User: What is the target, and where does the binder sit on it?

Model: It is a probable nicotinate-nucleotide adenylyltransferase from Bacilli. The modelled site includes a strand near its N-terminus, the end of a helix with the loop that follows, and neighbouring strands.

User: The binder is a 92-residue minibinder.

Target sequence: MQNATLKKVHGVSESKPSVLVVEDKQRQQVGIMGGTFNPPHLGHLIMAEQVGTQLGLDKVLFMPDATPPHVDTKKTLPAKHRVEMVKRAIADNPLFELSMAEIERGGVSYTYDTIVALKKQYPNTDFYFIIGGDMVDYLPTWHRIDDLVQLVQFVGIQRTGYSRDTPYPVLWVDAPLVDISSTQIRNKVQQSCSIRYLVPTKVADYIEEEGLYRE

Starting binder sequence: MSITVEFRSNADLDKVKEFVEEFIERFLQENLGMHLRTPDGLLAHVQVRPNYPGLIIIKVLFSKEPKMSEELKEKFKKELAEALEKYRKENR

Structure prediction before any mutation:
């Protein structure tokens, strides 16, 4: 081989292969189900389970916020109750784990700040932020959304064959959409109506035991 | 399980996604007798993103099913890389 050719080969040695499979064996794939969980309900559990199993995630973190968006005091329960209800809601599912990250950090948490902190703490982890399909329409209003989409994969839930248009890279999972809300549940408890099958039995028991939402 | 591939190509992202999905369909049929789409959803999800000019990041996220042996997982990675290299040469 000619000397000039060897020098060009040395320069080309900086090039990467055209196709490179990156080893993922030690890298964790972790979902995030964020929320106030006031209370947690079957809608949360269904979304988390369907996303977790359909994407083969190693776990899904249920992550209660520290300061509910609640300077609206009439819907605010202290974090201790919301955390306990989440613990009860997820106890029998090994895919789910409680994360205290936002509660321990305190204050108003923007998702961007949470993801930055998580990626710093767990640099060998890919995060998947789970949102209802209707929340996709609100992504443009999220703090630093253009940076956030580079750090986390948003996962939307949609009925089979339907998805929302969005300029953001959302990964869609086909799953049942369930129209359950914490507000509906709180209203039903206040009116002494049944919440059976809207929340897990252990969550309903806790609400009764502690007399929650009766004001 | 997830598999990430760095794909150096200027190919159309939607067409790359479709190609990978078709590859997965064939792989599942040939090795497991399965289809990518099931009544319970997709057995794998493909995301394709640009990175630098000329670099495409492909991620394949398999559901908790199908269960694949380590040998089958290595076969998938090897055959996917081979299929993408052939695709790159044919679709400058």
């Amino acid at each position: 081989m000619q000397n000039a050719t060897l020098k060009k080969v040395h320069g080309v040695s900086e090039s990467k292969p055209s196709v490179l499979v990156v080893e993922d064996k030690q890298r964790q794939q972790v979902g995030i189900m964020g929320g106030t969980f006031n209370p947690p309900h079957l809608g949360h559990l269904i979304m988390a389970e369907q996303v977790g199993t359909q994407l083969g995630l190693d776990k899904v973190l249920f992550m209660p916020d520290a300061t509910p968006p609640h300077v609206d005091t009439k819907k605010t329960l202290p974090a201790k109750h919301r955390v306990e209800m989440v613990k009860r809601a997820i106890a029998d599912n090994p895919l789910f784990e409680l994360s205290m990250a936002e509660i321990e950090r305190g204050g108003v948490s923007y998702t961007y700040d949470t993801i930055v902190a998580l990626k710093k703490q767990y640099p060998n982890t890919d995060f998947y932020f789970i949102i209802g399909g209707d929340m996709v329409d609100y992504l443009p209003t999220w703090h630093r959304i253009d940076d956030l989409v580079q750090l986390v994969q948003f996962v939307g839930i949609q009925r089979t064959g339907y998805s929302r248009d969005t300029p953001y890279p959302v990964l869609w999972v086909d799953a049942p959409l369930v129209d359950i809300s914490s507000t509906q549940i709180r209203n039903k408890v206040q009116q002494s109506c049944s919440i059976r099958y809207l929340v897990p039995t252990k969550v309903a028991d806790y609400i009764e035991e502690e007399g929650l939402y009766r004001e | 399980m997830s598999i990430t591939v760095e794909f150096r190509s200027n190919a159309d992202l939607d067409k790359v996604k479709e190609f990978v999905e078709e590859f997965i369909e064939r792989f599942l049929q040939e090795n497991l007798g399965m289809h990518l789409r099931t009544p319970d959803g997709l057995l794998a999800h493909v995301q394709v993103r640009p990175n630098y000019p000329g670099l495409i990041i492909i991620k394949v996220l398999f559901s908790k099913e199908p269960k694949m042996s380590e040998e089958l997982k290595e076969k998938f990675k090897k055959e996917l890389a081979e299929a993408l290299e052939k695709y790159r040469k044919e679709n400058r």

How should I read the effect of each change?

Model: All structures and outcomes here are computed, and none has been checked by experiment. Each round changes the binder and compares it with the parent, the best design so far.

User: What does Ser2 to Arg do?

Model: Computed binding goes down sharply, so the parent stays. In the binder's first strand, Ser2 hydrogen-bonds to target Gln29. Arginine loses that bond, though its backbone pairs with target Asp24. Binder Lys59 also loses its links to target Asp126 and Tyr128, perhaps displaced by another long, positive side chain.

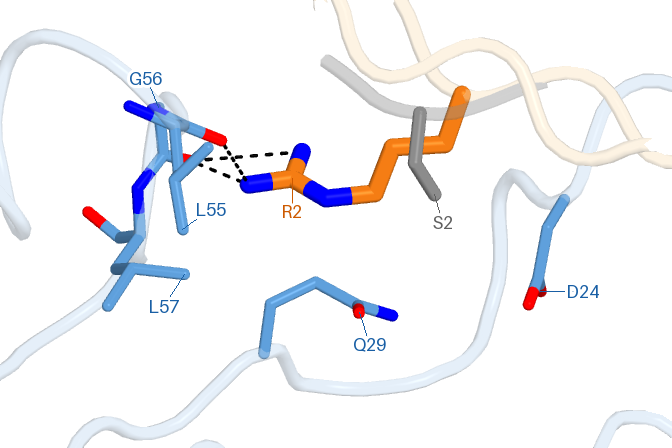
Ser2 to Arg, with the old side chain gray, the new one orange, and target Asp24, Gln29, Leu55, Gly56 and Leu57 blue. The close-ups each come from a single predicted structure, whose polar contacts are dashed; the text goes by what most predictions agree on, which may be fewer bonds.

User: And Lys59 to Val?

Model: It is predicted to be very harmful and is dropped. From the binder's third strand, lysine forms a salt bridge with target Asp126 and a hydrogen bond with target Tyr128. Short, uncharged valine can make neither and only grazes the tyrosine, which probably explains the loss.

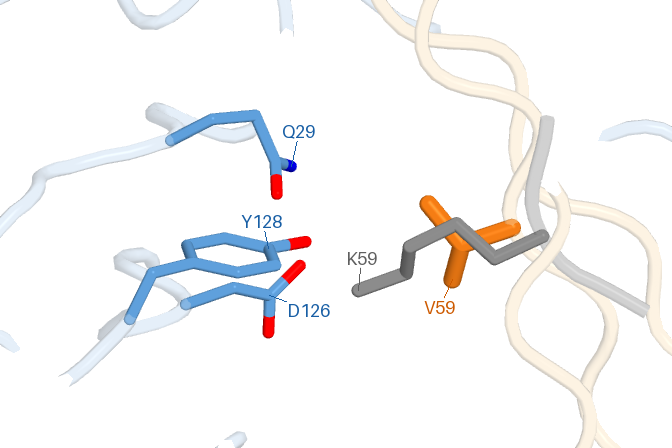
Lys59 to Val, with target Gln29, Asp126 and Tyr128.

User: What about Ser63 to Tyr?

Model: The prediction is strongly deleterious, so serine stays. This binder loop residue rests against target Gln54, and their backbones hydrogen-bond. With tyrosine, the prediction gives no reliable placement. The ring may be too bulky here, but there are no new contacts to confirm that.

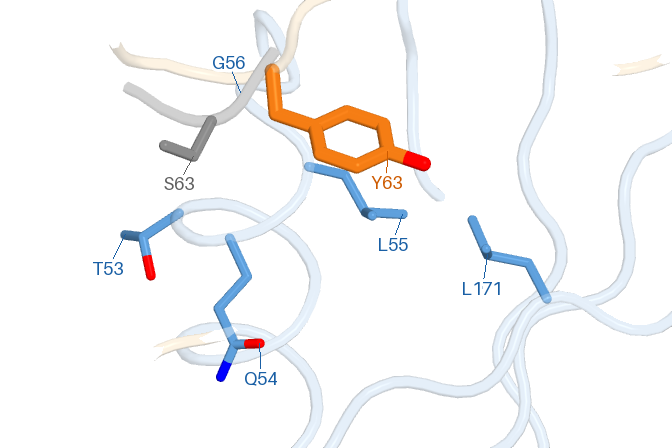
Ser63 to Tyr, with target Thr53, Gln54, Leu55, Gly56 and Leu171.

User: How do Gln47 to Ile and Tyr52 to Glu fare together?

Model: The pair is predicted to be helpful, and both enter the parent. They lie in the binder's second strand. Gln47 hydrogen-bonds to target Gln153, whereas isoleucine packs against both that residue and target Leu171. Position 52 has no lasting target contact either way. The added hydrophobic packing is a plausible cause, but this round cannot separate the two changes.

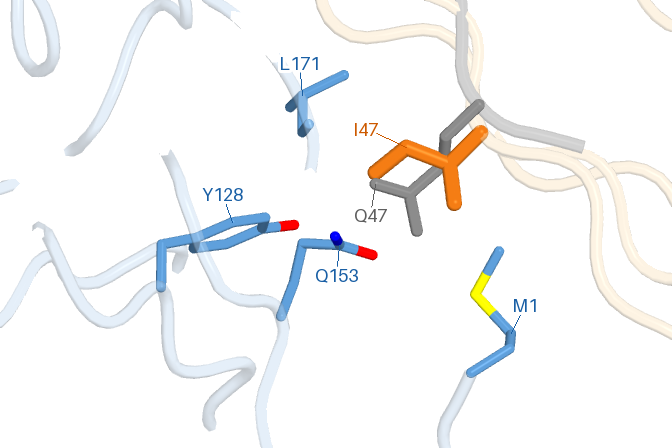
Gln47 to Ile, with target Tyr128, Gln153 and Leu171.

User: What happens with Phe7 to Ile plus Phe62 to Ile?

Model: Computed binding holds about level, and the parent stays. Either side chain at binder position 7 lies against target Val19, and either at 62 only skims target Gln54 to Gly56. The aromatic rings seem dispensable, at least when replaced together.

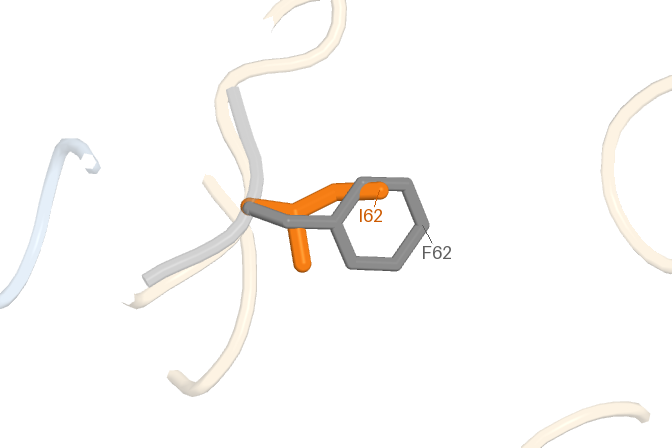
Phe62 to Ile, with no target residue close enough to draw.

User: And Ile3 to Phe?

Model: Computed binding goes up, and Phe3 is carried forward. In the first strand, isoleucine touches target Val22 and Glu23, and the larger ring also reaches target Val21. Lys73, Lys77 and Leu80 of the binder's second helix gain contacts along that stretch, while binder Met1 and Ser2 lose some. The ring may help strand and helix pack against the target together.

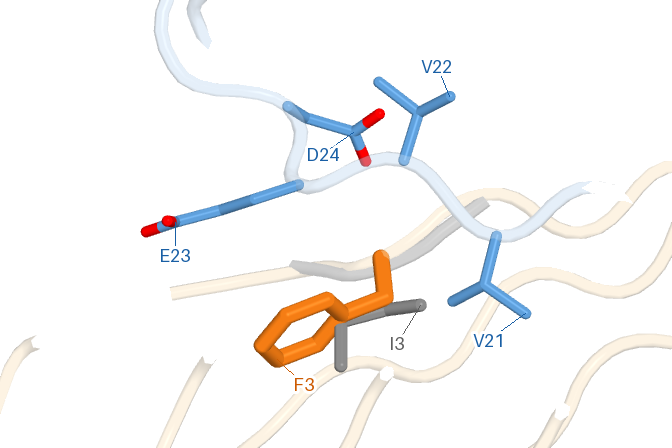
Ile3 to Phe, with target Val21, Val22, Glu23 and Asp24.

User: What does Pro66 to Val do?

Model: It is predicted to be beneficial and joins the parent. Neither residue keeps a contact with the target from this loop, so the effect is presumably indirect. Binder Ser63 and Arg49 gain hydrogen bonds to the backbones of target Thr53 and Pro169, respectively. Removing proline's rigid ring may let the loop settle differently.

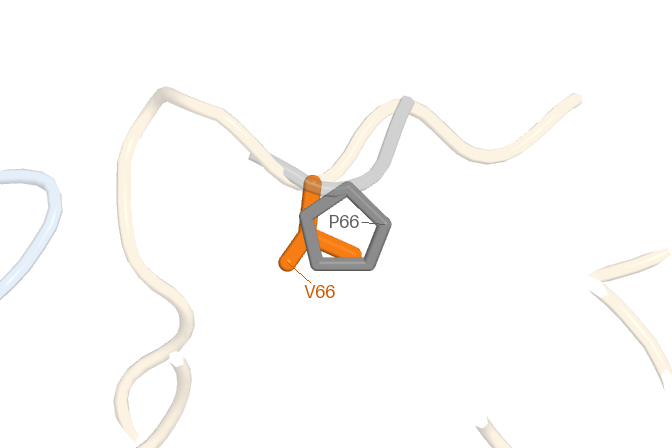
Pro66 to Val, with no target residue near enough to show.

User: How about Arg8 to Leu?

Model: The predicted effect is neutral, so arginine remains. Leucine removes a positive charge near target Lys16, but also the packing against it, and these may cancel. The first strand keeps its backbone bond to target Ser18 with either residue.

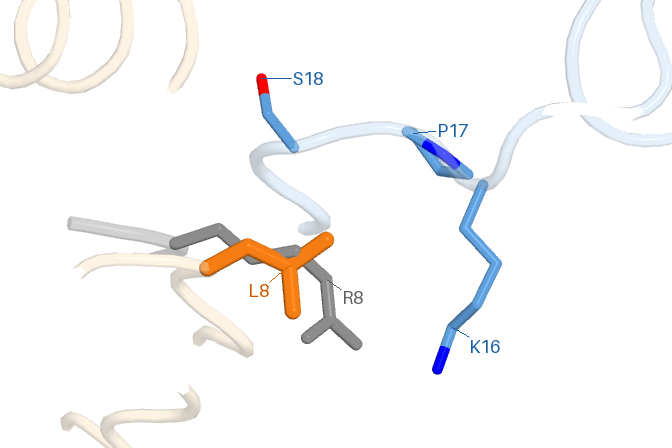
Arg8 to Leu, with target Lys16, Pro17 and Ser18.

User: And Asp40 to Gln with Leu61 to Ser?

Model: Computed binding falls steeply, and neither is kept. Leu61, in the binder's third strand, nestles against target Leu55 and Tyr128, while small, polar serine hardly reaches the tyrosine. Loop position 40 is marginal, brushing target Gln54 before and Thr53 after. Binder His45 and Ile47 lose some packing too. Lost hydrophobic contact is a likely cause, though neither change is tested alone.

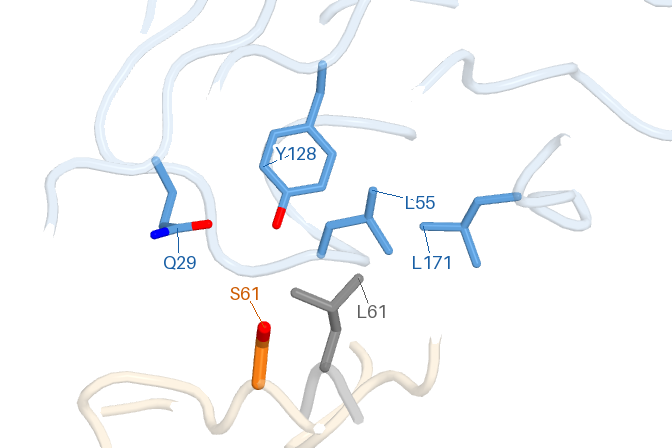
Leu61 to Ser, with target Gln29, Leu55, Tyr128 and Leu171.

User: What about Gly41 to Ser with Lys64 to Tyr?

Model: These loop changes are predicted to be harmless but offer no gain, so the parent stands. Binder position 41 just grazes target Gln54 either way. Tyrosine repeats lysine's packing against target Thr53 and Gly56 and its hydrogen bonds to the backbones of target Thr53 and Leu57, suggesting the charge is unnecessary.

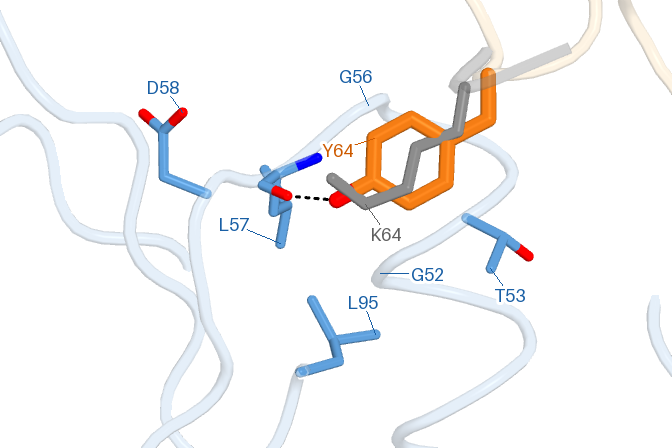
Lys64 to Tyr, with target Thr53, Gly56, Leu57 and their neighbours.

User: What does Lys77 to Met do?

Model: Computed binding barely moves, and lysine stays. Both side chains reach from the second helix to target Val21 and Val22, so lysine's hydrocarbon stem apparently suffices. Methionine adds contact with target Glu23, while binder Phe3 loses touch with target Val21.

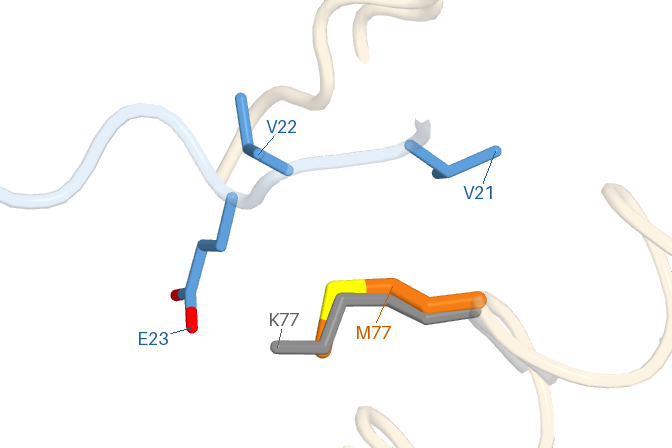
Lys77 to Met, with target Val21, Val22 and Glu23.

User: And Glu74 to Gln?

Model: It is predicted to be neutral and is not adopted. This position in the second helix has no consistent target contact, charged or not. Binder Lys77 loses its contact with target Val22 at no evident cost.

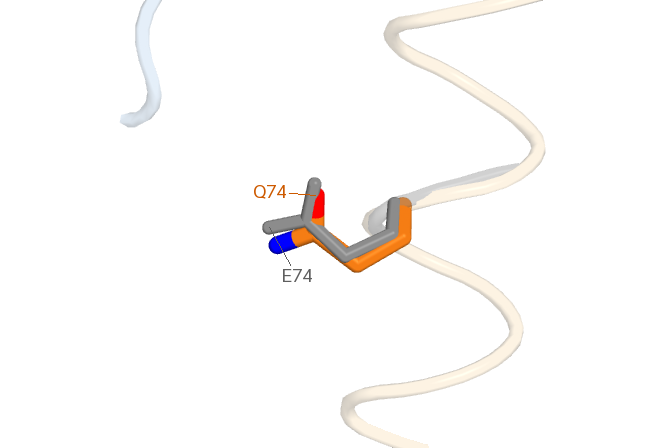
Glu74 to Gln, with no target residue within drawing range.

User: How does Phe3 to Tyr fare?

Model: Predicted binding is about the same, so Phe3 remains. Both rings cover target Val21, Val22 and Glu23, and the hydroxyl seems to add nothing. Binder Lys73 and Lys77 give up some packing.

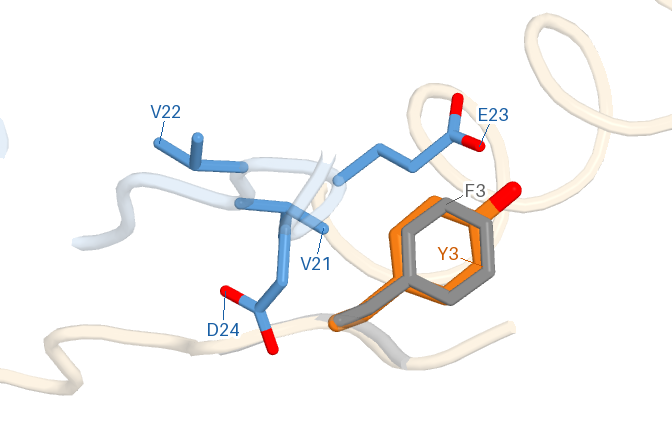
Phe3 to Tyr, with target Val21, Val22, Glu23 and Asp24.

User: What about Lys73 to Tyr?

Model: That is predicted to be harmful, and the parent stays. From the second helix, lysine lies along target Glu23 and forms a salt bridge with it. Tyrosine scarcely meets that glutamate, which now has binder Glu74 nearby. Trading attraction for repulsion may explain the drop, along with binder Ser2 losing its hydrogen bonds to target Asp24.

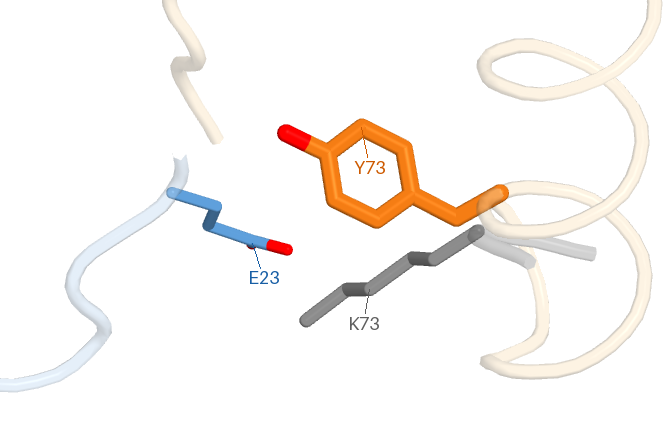
Lys73 to Tyr, with target Glu23.

User: And Phe3 to Asn together with Lys64 to Thr?

Model: Computed binding goes down, so both are set aside. Small, polar asparagine loses the ring's hold on target Val21 to Glu23, and binder Ser2 and Thr4 lose hydrogen bonds to target Asp24. Threonine at 64 keeps its contacts with target Thr53 but not Gly56 or Leu57. From this round alone, either change could be responsible.

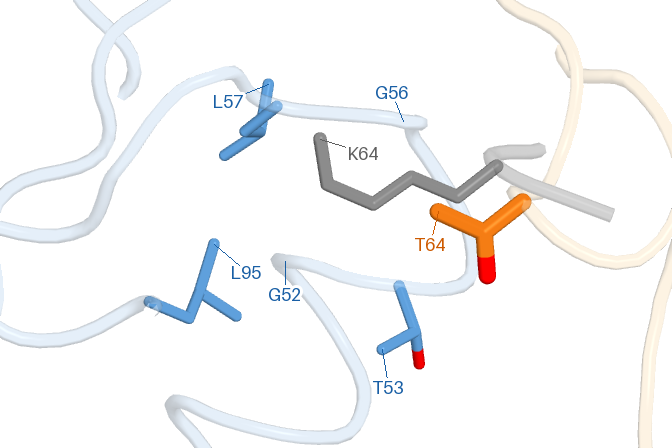
Lys64 to Thr, with target Gly52, Thr53, Gly56, Leu57 and Leu95.

User: What does Ile47 to Val do?

Model: The prediction is neutral, and isoleucine is retained. Valine, one carbon smaller, loses contact with target Gln153 but still meets target Leu171, suggesting that the leucine is the more important partner.

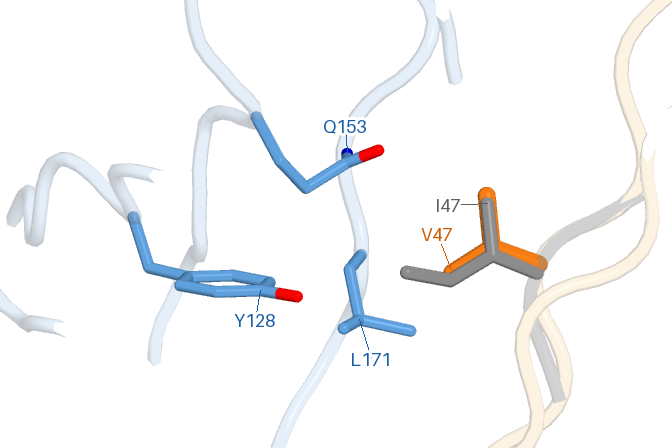
Ile47 to Val, with target Tyr128, Gln153 and Leu171.

User: What about Lys64 to Thr by itself?

Model: It is predicted to be harmless, though no better, so lysine stays. The backbone bond and packing with target Thr53 survive, and losing target Gly56 and Leu57 costs little. This points to Phe3 to Asn as the cause of the drop when the two are combined.

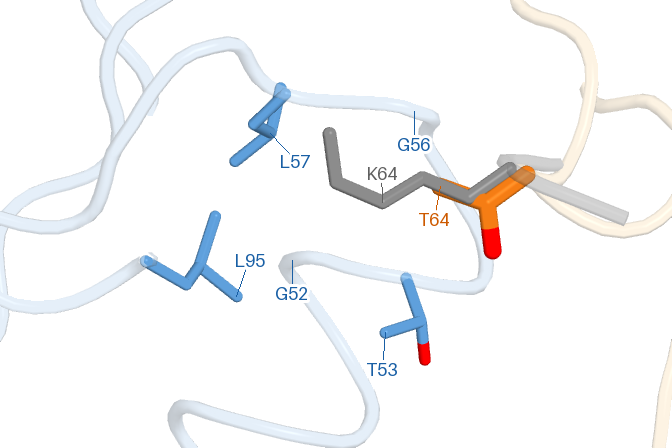
Lys64 to Thr alone, with target Gly52, Thr53, Gly56, Leu57 and Leu95.

User: And Glu6 to Trp?

Model: Computed binding is essentially unchanged, and the parent stays. Both residues rest against target Leu20 and pair with its backbone. That first-strand bond uses main-chain atoms, which may be why such different side chains serve equally well.

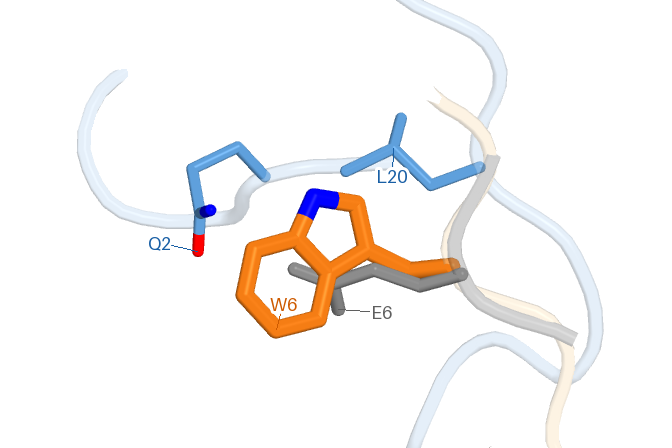
Glu6 to Trp, with target Gln2 and Leu20.

User: Which design is best overall?

Model: The one carrying Ile3 to Phe, Gln47 to Ile, Tyr52 to Glu and Pro66 to Val. Its predicted binding is far better than the starting binder's, and its interface is modelled with confidence.

Its sequence: MSFTVEFRSNADLDKVKEFVEEFIERFLQENLGMHLRTPDGLLAHVIVRPNEPGLIIIKVLFSKEVKMSEELKEKFKKELAEALEKYRKENR

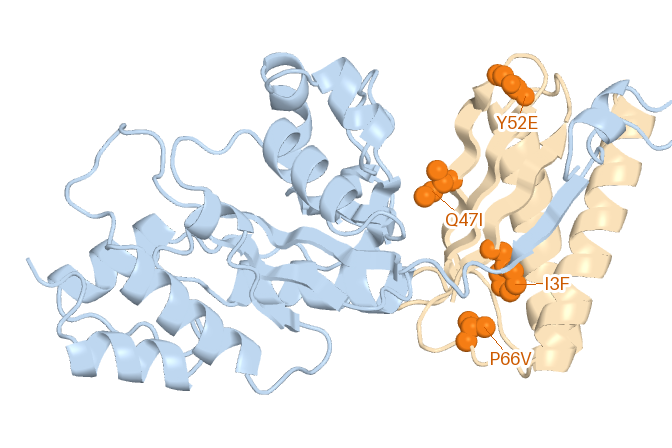
The whole complex, with the target pale blue, the binder pale orange, and side chains that differ from the start as orange spheres.

User: What does this target want from a binder?

Model: The predictions favor backbone pairing in two places: the binder's first strand along target Ser18 to Asp24, and binder residues 62 to 64 against target Thr53 to Gly56. Binder positions 6, 8 and 64 tolerate the replacements tried, all of which preserve their backbone bonds.

Among side chains, the predictions favor an aromatic ring at binder position 3 over target Val21 to Glu23, and lysines at 59 and 73 facing target Asp126 and Glu23. They also support isoleucine or valine at 47 against target Leu171, and leucine at 61 against target Leu55 and Tyr128, although that evidence rests partly on paired changes. Valine is preferred to proline at 66, away from direct contact.

They argue against arginine at binder position 2, tyrosine at 63, small polar residues at 3 and probably 61, and giving up the salt bridges at 59 or 73.